# Side-chain substitutions in an antibody Fv modelled against an ArsR/SmtB transcription factor

The target was an ArsR/SmtB family transcription factor from Vibrio taketomensis, possibly a single domain of it.

Target sequence: MNEQQLAIQADFFKALAHPARLQIIMLLAEGEKCVCEINDALTLDMSVISRHLKQLQDVKVLSSERKGKNVFYKLEMTCVLNFIECSYTKQNPNVCTCGSC

Starting Fv: VH: QVQLVQSGGGVVQPGRSLKLSCLASGYFFIFYSMNWVKQRPGRGLEWIGRISPFADSTHYNQDFKDRFTISRDKSKNTLYLQMNSLRPEDTAVYYCARGLLGALRDWGQGTLVTVSS VL: DIQMTQSPSTLSASVGDRVTITCKASENVWSTGSWYQQKPGKAPKLLIYGADKLYTGVPSRFSGSGSGTDFTLTISSLQPDDFATYYCGQFNGYEFTFGQGTKVEVK

A model of the two together, with the target as the first chain:
Amino acid sequence: MNEQQLAIQADFFKALAHPARLQIIMLLAEGEKCVCEINDALTLDMSVISRHLKQLQDVKVLSSERKGKNVFYKLEMTCVLNFIECSYTKQNPNVCTCGSC
Amino acid sequence: QVQLVQSGGGVVQPGRSLKLSCLASGYFFIFYSMNWVKQRPGRGLEWIGRISPFADSTHYNQDFKDRFTISRDKSKNTLYLQMNSLRPEDTAVYYCARGLLGALRDWGQGTLVTVSS
Amino acid sequence: DIQMTQSPSTLSASVGDRVTITCKASENVWSTGSWYQQKPGKAPKLLIYGADKLYTGVPSRFSGSGSGTDFTLTISSLQPDDFATYYCGQFNGYEFTFGQGTKVEVK
Repeated sequence: MNEQQLAIQADFFKALAHPARLQIIMLLAEGEKCVCEINDALTLDMSVISRHLKQLQDVKVLSSERKGKNVFYKLEMTCVLNFIECSYTKQNPNVCTCGSC
Repeated sequence: QVQLVQSGGGVVQPGRSLKLSCLASGYFFIFYSMNWVKQRPGRGLEWIGRISPFADSTHYNQDFKDRFTISRDKSKNTLYLQMNSLRPEDTAVYYCARGLLGALRDWGQGTLVTVSS
Repeated sequence: DIQMTQSPSTLSASVGDRVTITCKASENVWSTGSWYQQKPGKAPKLLIYGADKLYTGVPSRFSGSGSGTDFTLTISSLQPDDFATYYCGQFNGYEFTFGQGTKVEVK
């Protein structure tokens, strides 16, 4: 992996490095959702949510599709869920998930 | 390995209340929706409701909204179903299940509730 | 509310048969269809999610297809372990709905 490829990977991790974007990822773990459904779960302005969705889409963590009058988002890079769980489990031993402690 | 271990069932008289428990392990409990599903003897699956990640917002099948309440204790990794004003038609096996990517992927073993006078 | 209607309600089949079960949603549910297998006294098990994605550990003889309102579960060559009741399901972002079930039994 050359320097240019390392920079691309660093940009990917920067896109994950925000509490709201992590919340969006975990909401989409339930299944695909429209922006309104994501907004119902977050206490943020629509413009802020849209910016976070774009940042995650730009690094291919999620995708969007128009379905009728609505745009739906879905989690494409599902392996990020395993990464987040692994990190959380190591940092919170009292919330043990058997086999991961 | 995801495990959902259920408890709290039994035989109760009509009009009484009962609280079912579902102990979760093998995954990060608060990151996923949790669901309750009812199955009467010899009948199909009937979704009761779910509790969403983090904010604990709930959504219910209309048929159960007035009498059943879903909650969870994040510190104990335990999901609850509070059932009030029980009726004979509430006699069923009750399953807890973890929601993931639009499906119910991990299921508890089921808890039998019998409502009889 | 979204309704899921399965057909047939009961299906008699022999080992080796190709089995097809259909599920029709009362409105467009896109690609959210899922399929579950249940044996007497046991919890349901997920087979298919996202209409056509095989869940981990599920034998490749199971397949799903469809989108919109029409979904199909196919068992390419029925095995003795496959005699069970099958349910379709959907998730619309708020609520789950199940079909009424299809019992696959020995002919």

In the starting model, the antibody gathered around a target helix carrying Met26, Ala29 and Glu30, and the loop from Gly31 to Lys33 that followed it. The heavy chain also reached a helix bearing Thr78, Ile84, Glu85 and Tyr88, while the light chain met Glu37, Asp40 and Lys67.

Every structure and outcome here came from computation rather than experiment. Each mutant was built on, and compared with, the best design so far, called the template. Antibody residues are marked heavy or light and numbered sequentially along each chain.

## Mutant 1: heavy Pro53→Asp and Leu101→Phe

Heavy Pro53, in CDR-H2, rested against target Glu30. Heavy Leu101, in CDR-H3, lay on target Ala29 and Thr78 and shared a backbone hydrogen bond with Ala29. With Asp and Phe in these places, the Fv was predicted to bind worse, and the template stood.

The mutant could not be placed reliably on the target. Repulsion between the new carboxylate and Glu30 was a plausible cause, but the larger Phe may also have contributed.

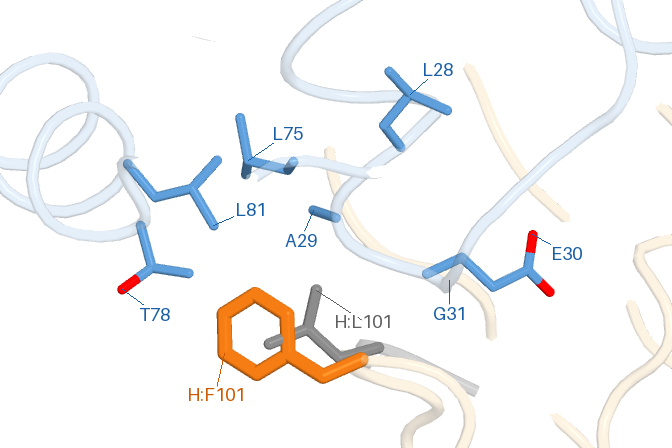
Heavy Leu101→Phe near target Ala29, Thr78 and Leu81, with the old side chain gray, the new one orange and target residues blue. The close-ups each come from a single predicted structure, whose polar contacts are dashed; some don't hold up in repeat predictions, and the text doesn't count them.

## Mutant 2: heavy Ser52→Asp

Heavy Ser52, also in CDR-H2, only grazed target Glu30. Changing it to Asp was predicted to impair binding, so Ser stayed.

Again the complex was too uncertain for contacts to be read. A larger, negatively charged side chain probably sat poorly so close to a glutamate.

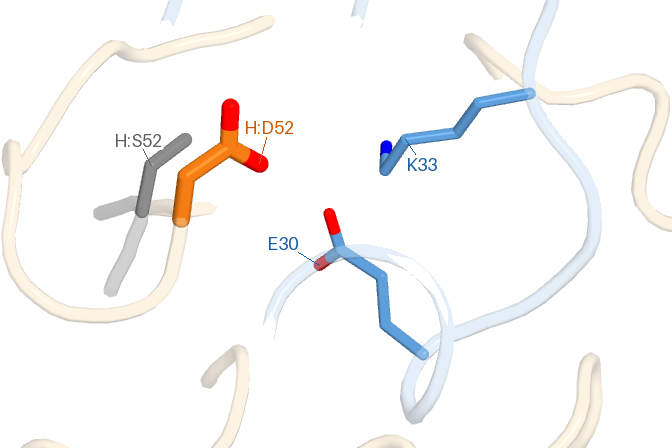
Heavy Ser52→Asp with target Glu30 and Lys33.

## Mutant 3: light Thr32→Ile and Phe91→Met

Light Thr32, in CDR-L1, made slight contact with target Glu32, and light Phe91, in CDR-L3, lay across target Glu30 and Gly31. The two substitutions together were predicted to boost binding, and this mutant became the template.

Ile32 packed against Glu32, whereas Met91 only brushed the old partners of Phe. The whole Fv shifted, bringing heavy Phe31 onto target Leu81, light Trp30 onto target Phe72 and light Tyr94 onto target Lys33. Heavy Arg50 also drew away from the like charge of Lys33, though heavy Ser33 lost its packing on Glu30. The new seating may have explained the gain, which could not be assigned to either substitution alone.

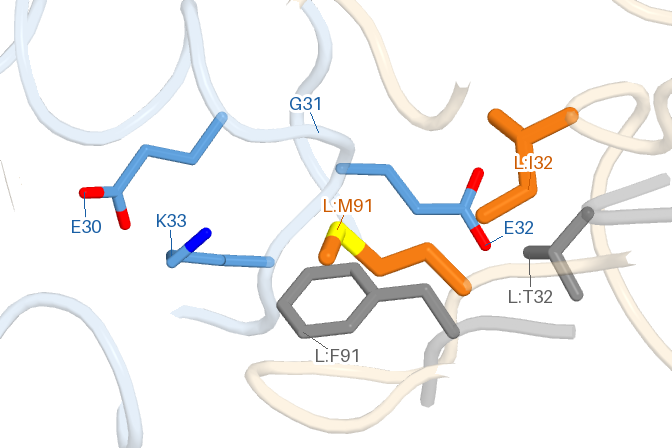
Light Thr32→Ile and Phe91→Met with target Glu30, Gly31, Glu32 and Lys33.

## Mutant 4: light Tyr94→Phe

Light Tyr94, in CDR-L3, leaned on target Lys33 and Glu37 and hydrogen-bonded to the Glu37 backbone. Replacement by Phe left predicted binding about the same, and Tyr was kept.

Phe lost the hydrogen bond but preserved the packing and reached target Leu27. The ring seemed to matter more than the hydroxyl, unless the new contact simply offset the loss.

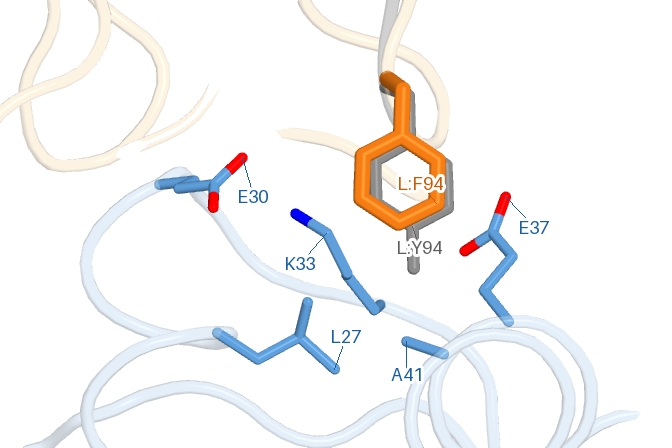
Light Tyr94→Phe with target Leu27, Lys33 and Glu37.

## Mutant 5: heavy Phe28→Leu

Heavy Phe28, in CDR-H1, contacted target Glu85, Tyr88 and Val95. The predicted effect of Leu was positive, and the substitution entered the template.

Leu gave up Val95 but held Glu85 and Tyr88. Heavy Ile30 and Phe31 now met Tyr88 too, although Phe31 left Leu81. A smaller hydrophobic side chain may have let its neighbors settle against the helix.

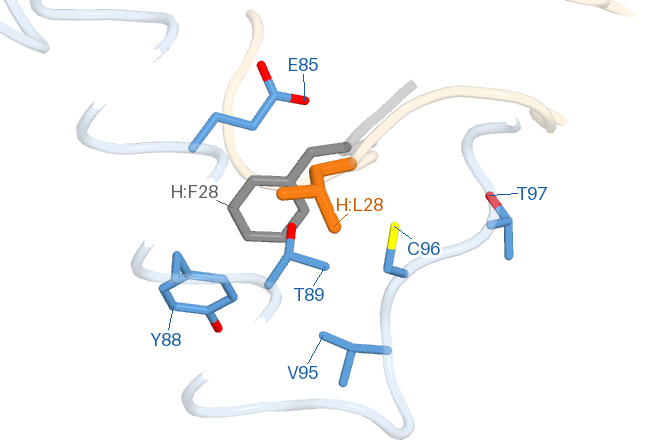
Heavy Phe28→Leu with target Glu85, Tyr88 and Val95.

## Mutant 6: heavy Pro53→Ala and Phe54→Val

Heavy Pro53 still rested on target Glu30, while heavy Phe54 scarcely reached target Met26. The Ala and Val double mutant was predicted to bind better and took over as the template.

Ala53 touched Glu30 only lightly, but Val54 packed on both Met26 and Leu27. Further away, the heavy framework met the target's C-terminal tail: heavy Leu23 and Ser25 contacted target Gly99 and Cys98, and heavy Asn77 hydrogen-bonded to the backbone of target Cys96. Heavy Tyr32 lost its packing on target Glu85. Compact, nonpolar residues probably fitted CDR-H2 more closely to the helix, though their separate shares were unknown.

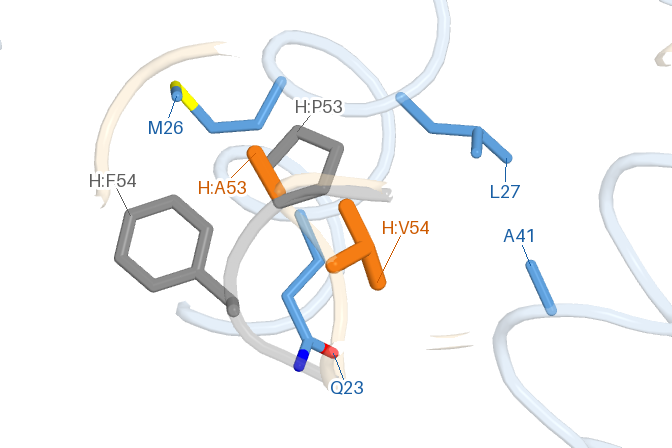
Heavy Pro53→Ala and Phe54→Val near target Met26 and Leu27, with the old binder laid onto the new pose.

## Mutant 7: heavy Gly102→Asn

Heavy Gly102, in CDR-H3, formed a main-chain hydrogen bond with the backbone of target Glu30. Asn made little difference to predicted binding and was not adopted.

The bond survived and Asn added packing on target Gly31, while heavy Phe31 and Asn77 slipped off target Glu85 and Gly99, respectively. Gains and losses may have cancelled.

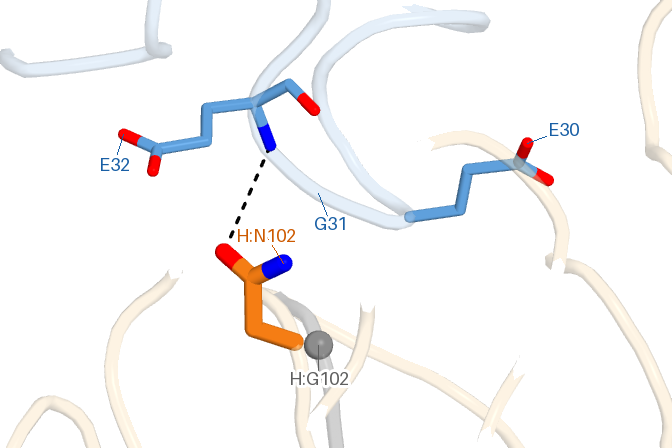
Heavy Gly102→Asn with target Glu30, Gly31 and Glu32.

## Mutant 8: heavy Phe31→Leu

Heavy Phe31, in CDR-H1, sat against target Met26, Leu81, Ile84 and Glu85. Leu at this position was predicted to improve binding and was carried forward.

It kept the three hydrophobic partners and dropped Glu85. Light Met91 gained packing on target Gly31, and heavy Asn77 left target Gly99. A branched aliphatic side chain apparently matched this nonpolar patch better than a flat ring did.

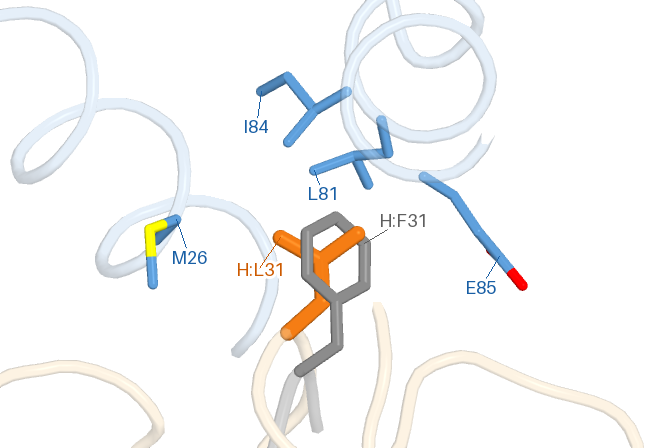
Heavy Phe31→Leu with target Met26, Leu81, Ile84 and Glu85.

## Mutant 9: heavy Ser52→Gln

Heavy Ser52 now lay at the fringe of target Leu27 and Glu30. Gln was predicted to diminish binding, leaving the template unchanged.

The longer side chain packed on Glu30 and hydrogen-bonded to it, and heavy Ser25 reached target Gly99. However, light Gly93 lost its backbone hydrogen bond to target Lys33. Since both Asp and neutral Gln fared worse than Ser, size may have counted here as well as charge.

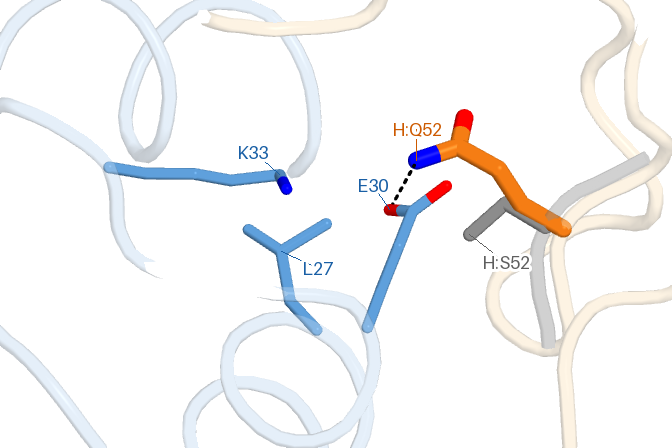
Heavy Ser52→Gln with target Leu27, Glu30 and Lys33.

## Mutant 10: heavy Gly26→Lys and Ser33→Thr

In CDR-H1, heavy Gly26 shared a backbone hydrogen bond with target Thr97, and heavy Ser33 just brushed target Glu30. For Lys and Thr together, the predicted effect was negative, and neither was retained.

Thr33 gained packing and a hydrogen bond with Glu30, but Lys26 lost the bond to Thr97, and light Met91 came off target Gly31. The broken backbone pairing was a likely cost, although Thr could not be cleared.

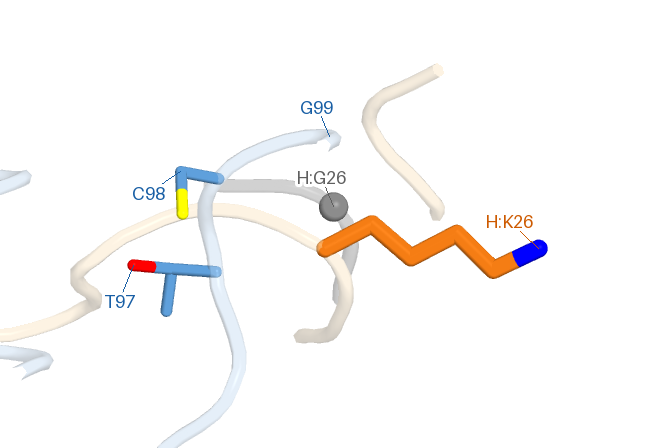
Heavy Gly26→Lys with target Thr97, Cys98 and Gly99.

## Mutant 11: heavy Gly26→Ser

Heavy Gly26, bonded to the backbone of target Thr97, was next changed alone, to Ser. This mutant was predicted to bind worse than the template and was set aside.

Like Lys, Ser lost the bond and barely met Thr97. Heavy Leu28 also left target Tyr88, and light Met91 left target Gly31. Glycine can adopt backbone angles and close approaches that other residues cannot, and the pairing may have depended on this.

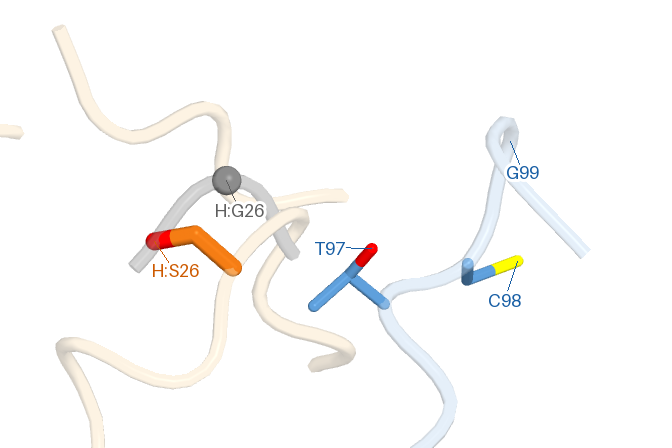
Heavy Gly26→Ser with target Thr97, Cys98 and Gly99.

## Mutant 12: heavy Gly102→Asn

Heavy Gly102, still paired with the backbone of target Glu30, was changed to Asn on the template that now carried heavy Leu31. The predicted effect was neutral, so Gly remained.

Asn kept that bond, packed on target Gly31 and added a hydrogen bond to the backbone of target Glu32. The contacts did not explain why this brought no gain.

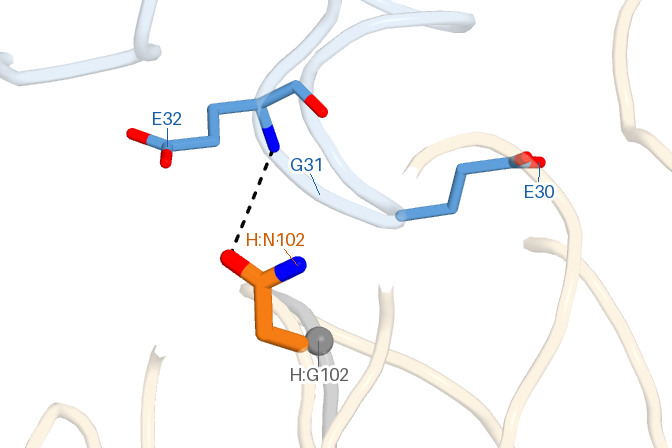
Heavy Gly102→Asn with target Glu30, Gly31 and Glu32.

## Mutant 13: heavy Leu100→Val and light Gly93→Ile

Heavy Leu100, in CDR-H3, covered target Ala29, and light Gly93, in CDR-L3, hydrogen-bonded through its backbone to target Lys33. With Val and Ile installed, the Fv was predicted to bind far worse, and both were discarded.

Val100 hardly reached Ala29 or Glu30. Ile93 packed on target Lys33, Glu37 and Ala41, and its backbone bonded to Glu37 instead. Heavy Leu101 and light Tyr94 gained hydrogen bonds to target Glu30 and Asp40, respectively, but light Met91 lost its packing on Glu30 and Gly31, and Tyr94 left Lys33. Added bulk may have displaced CDR-L3, the shorter Val may have loosened CDR-H3, or both.

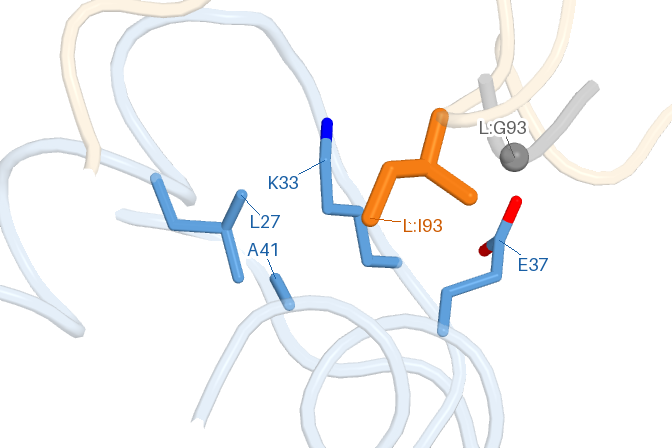
Light Gly93→Ile with target Lys33, Glu37 and Ala41, the old binder laid onto the new pose.

## Mutant 14: light Ile32→Val

Light Ile32 packed against target Glu32. Shortening it to Val was predicted to leave binding essentially unchanged, and the template kept Ile.

Val only skimmed Glu32, which suggested that close packing at this position contributed little.

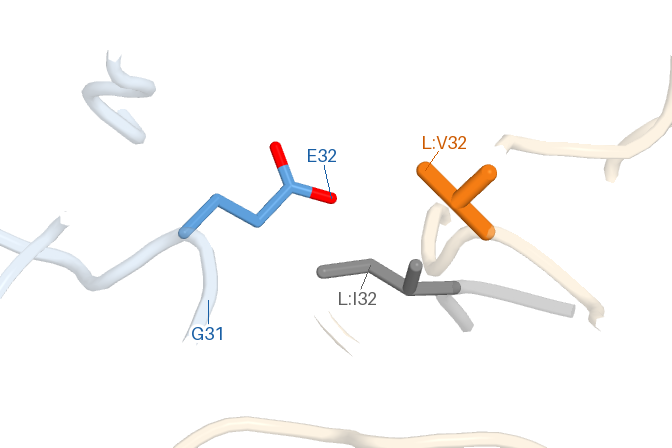
Light Ile32→Val with target Gly31 and Glu32.

## Mutant 15: heavy Tyr32→Trp and Leu101→Phe

Heavy Tyr32, in CDR-H1, lightly touched target Leu81 and Glu85. Heavy Leu101 lay on target Ala29 and Thr78, bonded to the Ala29 backbone. The two substitutions were predicted to impair binding severely and were not kept.

Phe101 preserved the old contacts, and both new rings packed on Leu81. Heavy Leu31 lost that residue, while light Met91 left target Gly31 and light Gly93 lost its bond to target Lys33. The rings probably crowded the patch. Both mutants containing Phe101 fared worse, but it was never tested alone.

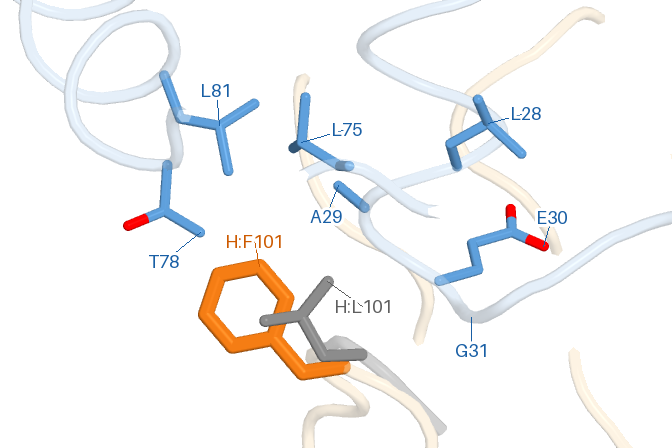
Heavy Leu101→Phe with target Ala29, Thr78 and Leu81.

## The final design and what the target favored

Mutant 8 was the best overall. It combined heavy Phe28→Leu, Phe31→Leu, Pro53→Ala and Phe54→Val with light Thr32→Ile and Phe91→Met. It was predicted to bind far better than the starting Fv, although its modelled interface was only moderately confident.

Final Fv: VH: QVQLVQSGGGVVQPGRSLKLSCLASGYLFILYSMNWVKQRPGRGLEWIGRISAVADSTHYNQDFKDRFTISRDKSKNTLYLQMNSLRPEDTAVYYCARGLLGALRDWGQGTLVTVSS VL: DIQMTQSPSTLSASVGDRVTITCKASENVWSIGSWYQQKPGKAPKLLIYGADKLYTGVPSRFSGSGSGTDFTLTISSLQPDDFATYYCGQMNGYEFTFGQGTKVEVK

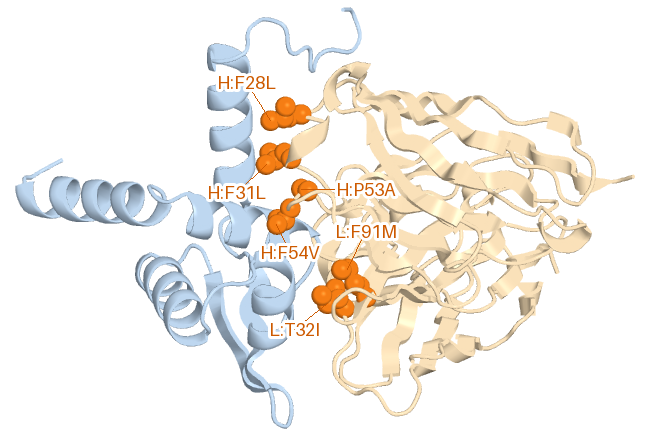
The final complex, with the target pale blue, the binder pale orange and the side chains that differ from the start as orange spheres.

On the target's helices, the predictions favored aliphatic side chains of modest size: heavy Leu28 against Glu85 and Tyr88, heavy Leu31 against Met26, Leu81 and Ile84, and heavy Val54, paired with Ala53, against Met26 and Leu27. Heavy Leu100 and Leu101 covered target Ala29. In the light chain, Met91 lay on target Glu30 and Gly31, position 32 accepted Ile or Val, and position 94 accepted Tyr or Phe.

Backbone hydrogen bonds tied the rest together, running from heavy Gly26 and Tyr27 to target Thr97, heavy Leu101 and Gly102 to target Ala29 and Glu30, and light Gly93 to target Lys33. The predictions favored keeping Gly at heavy 26, a small residue at heavy 52 and, less certainly, Gly at light 93. They argued against acidic side chains near target Glu30, added aromatic bulk around target Leu81, and new contacts bought at the expense of those backbone bonds.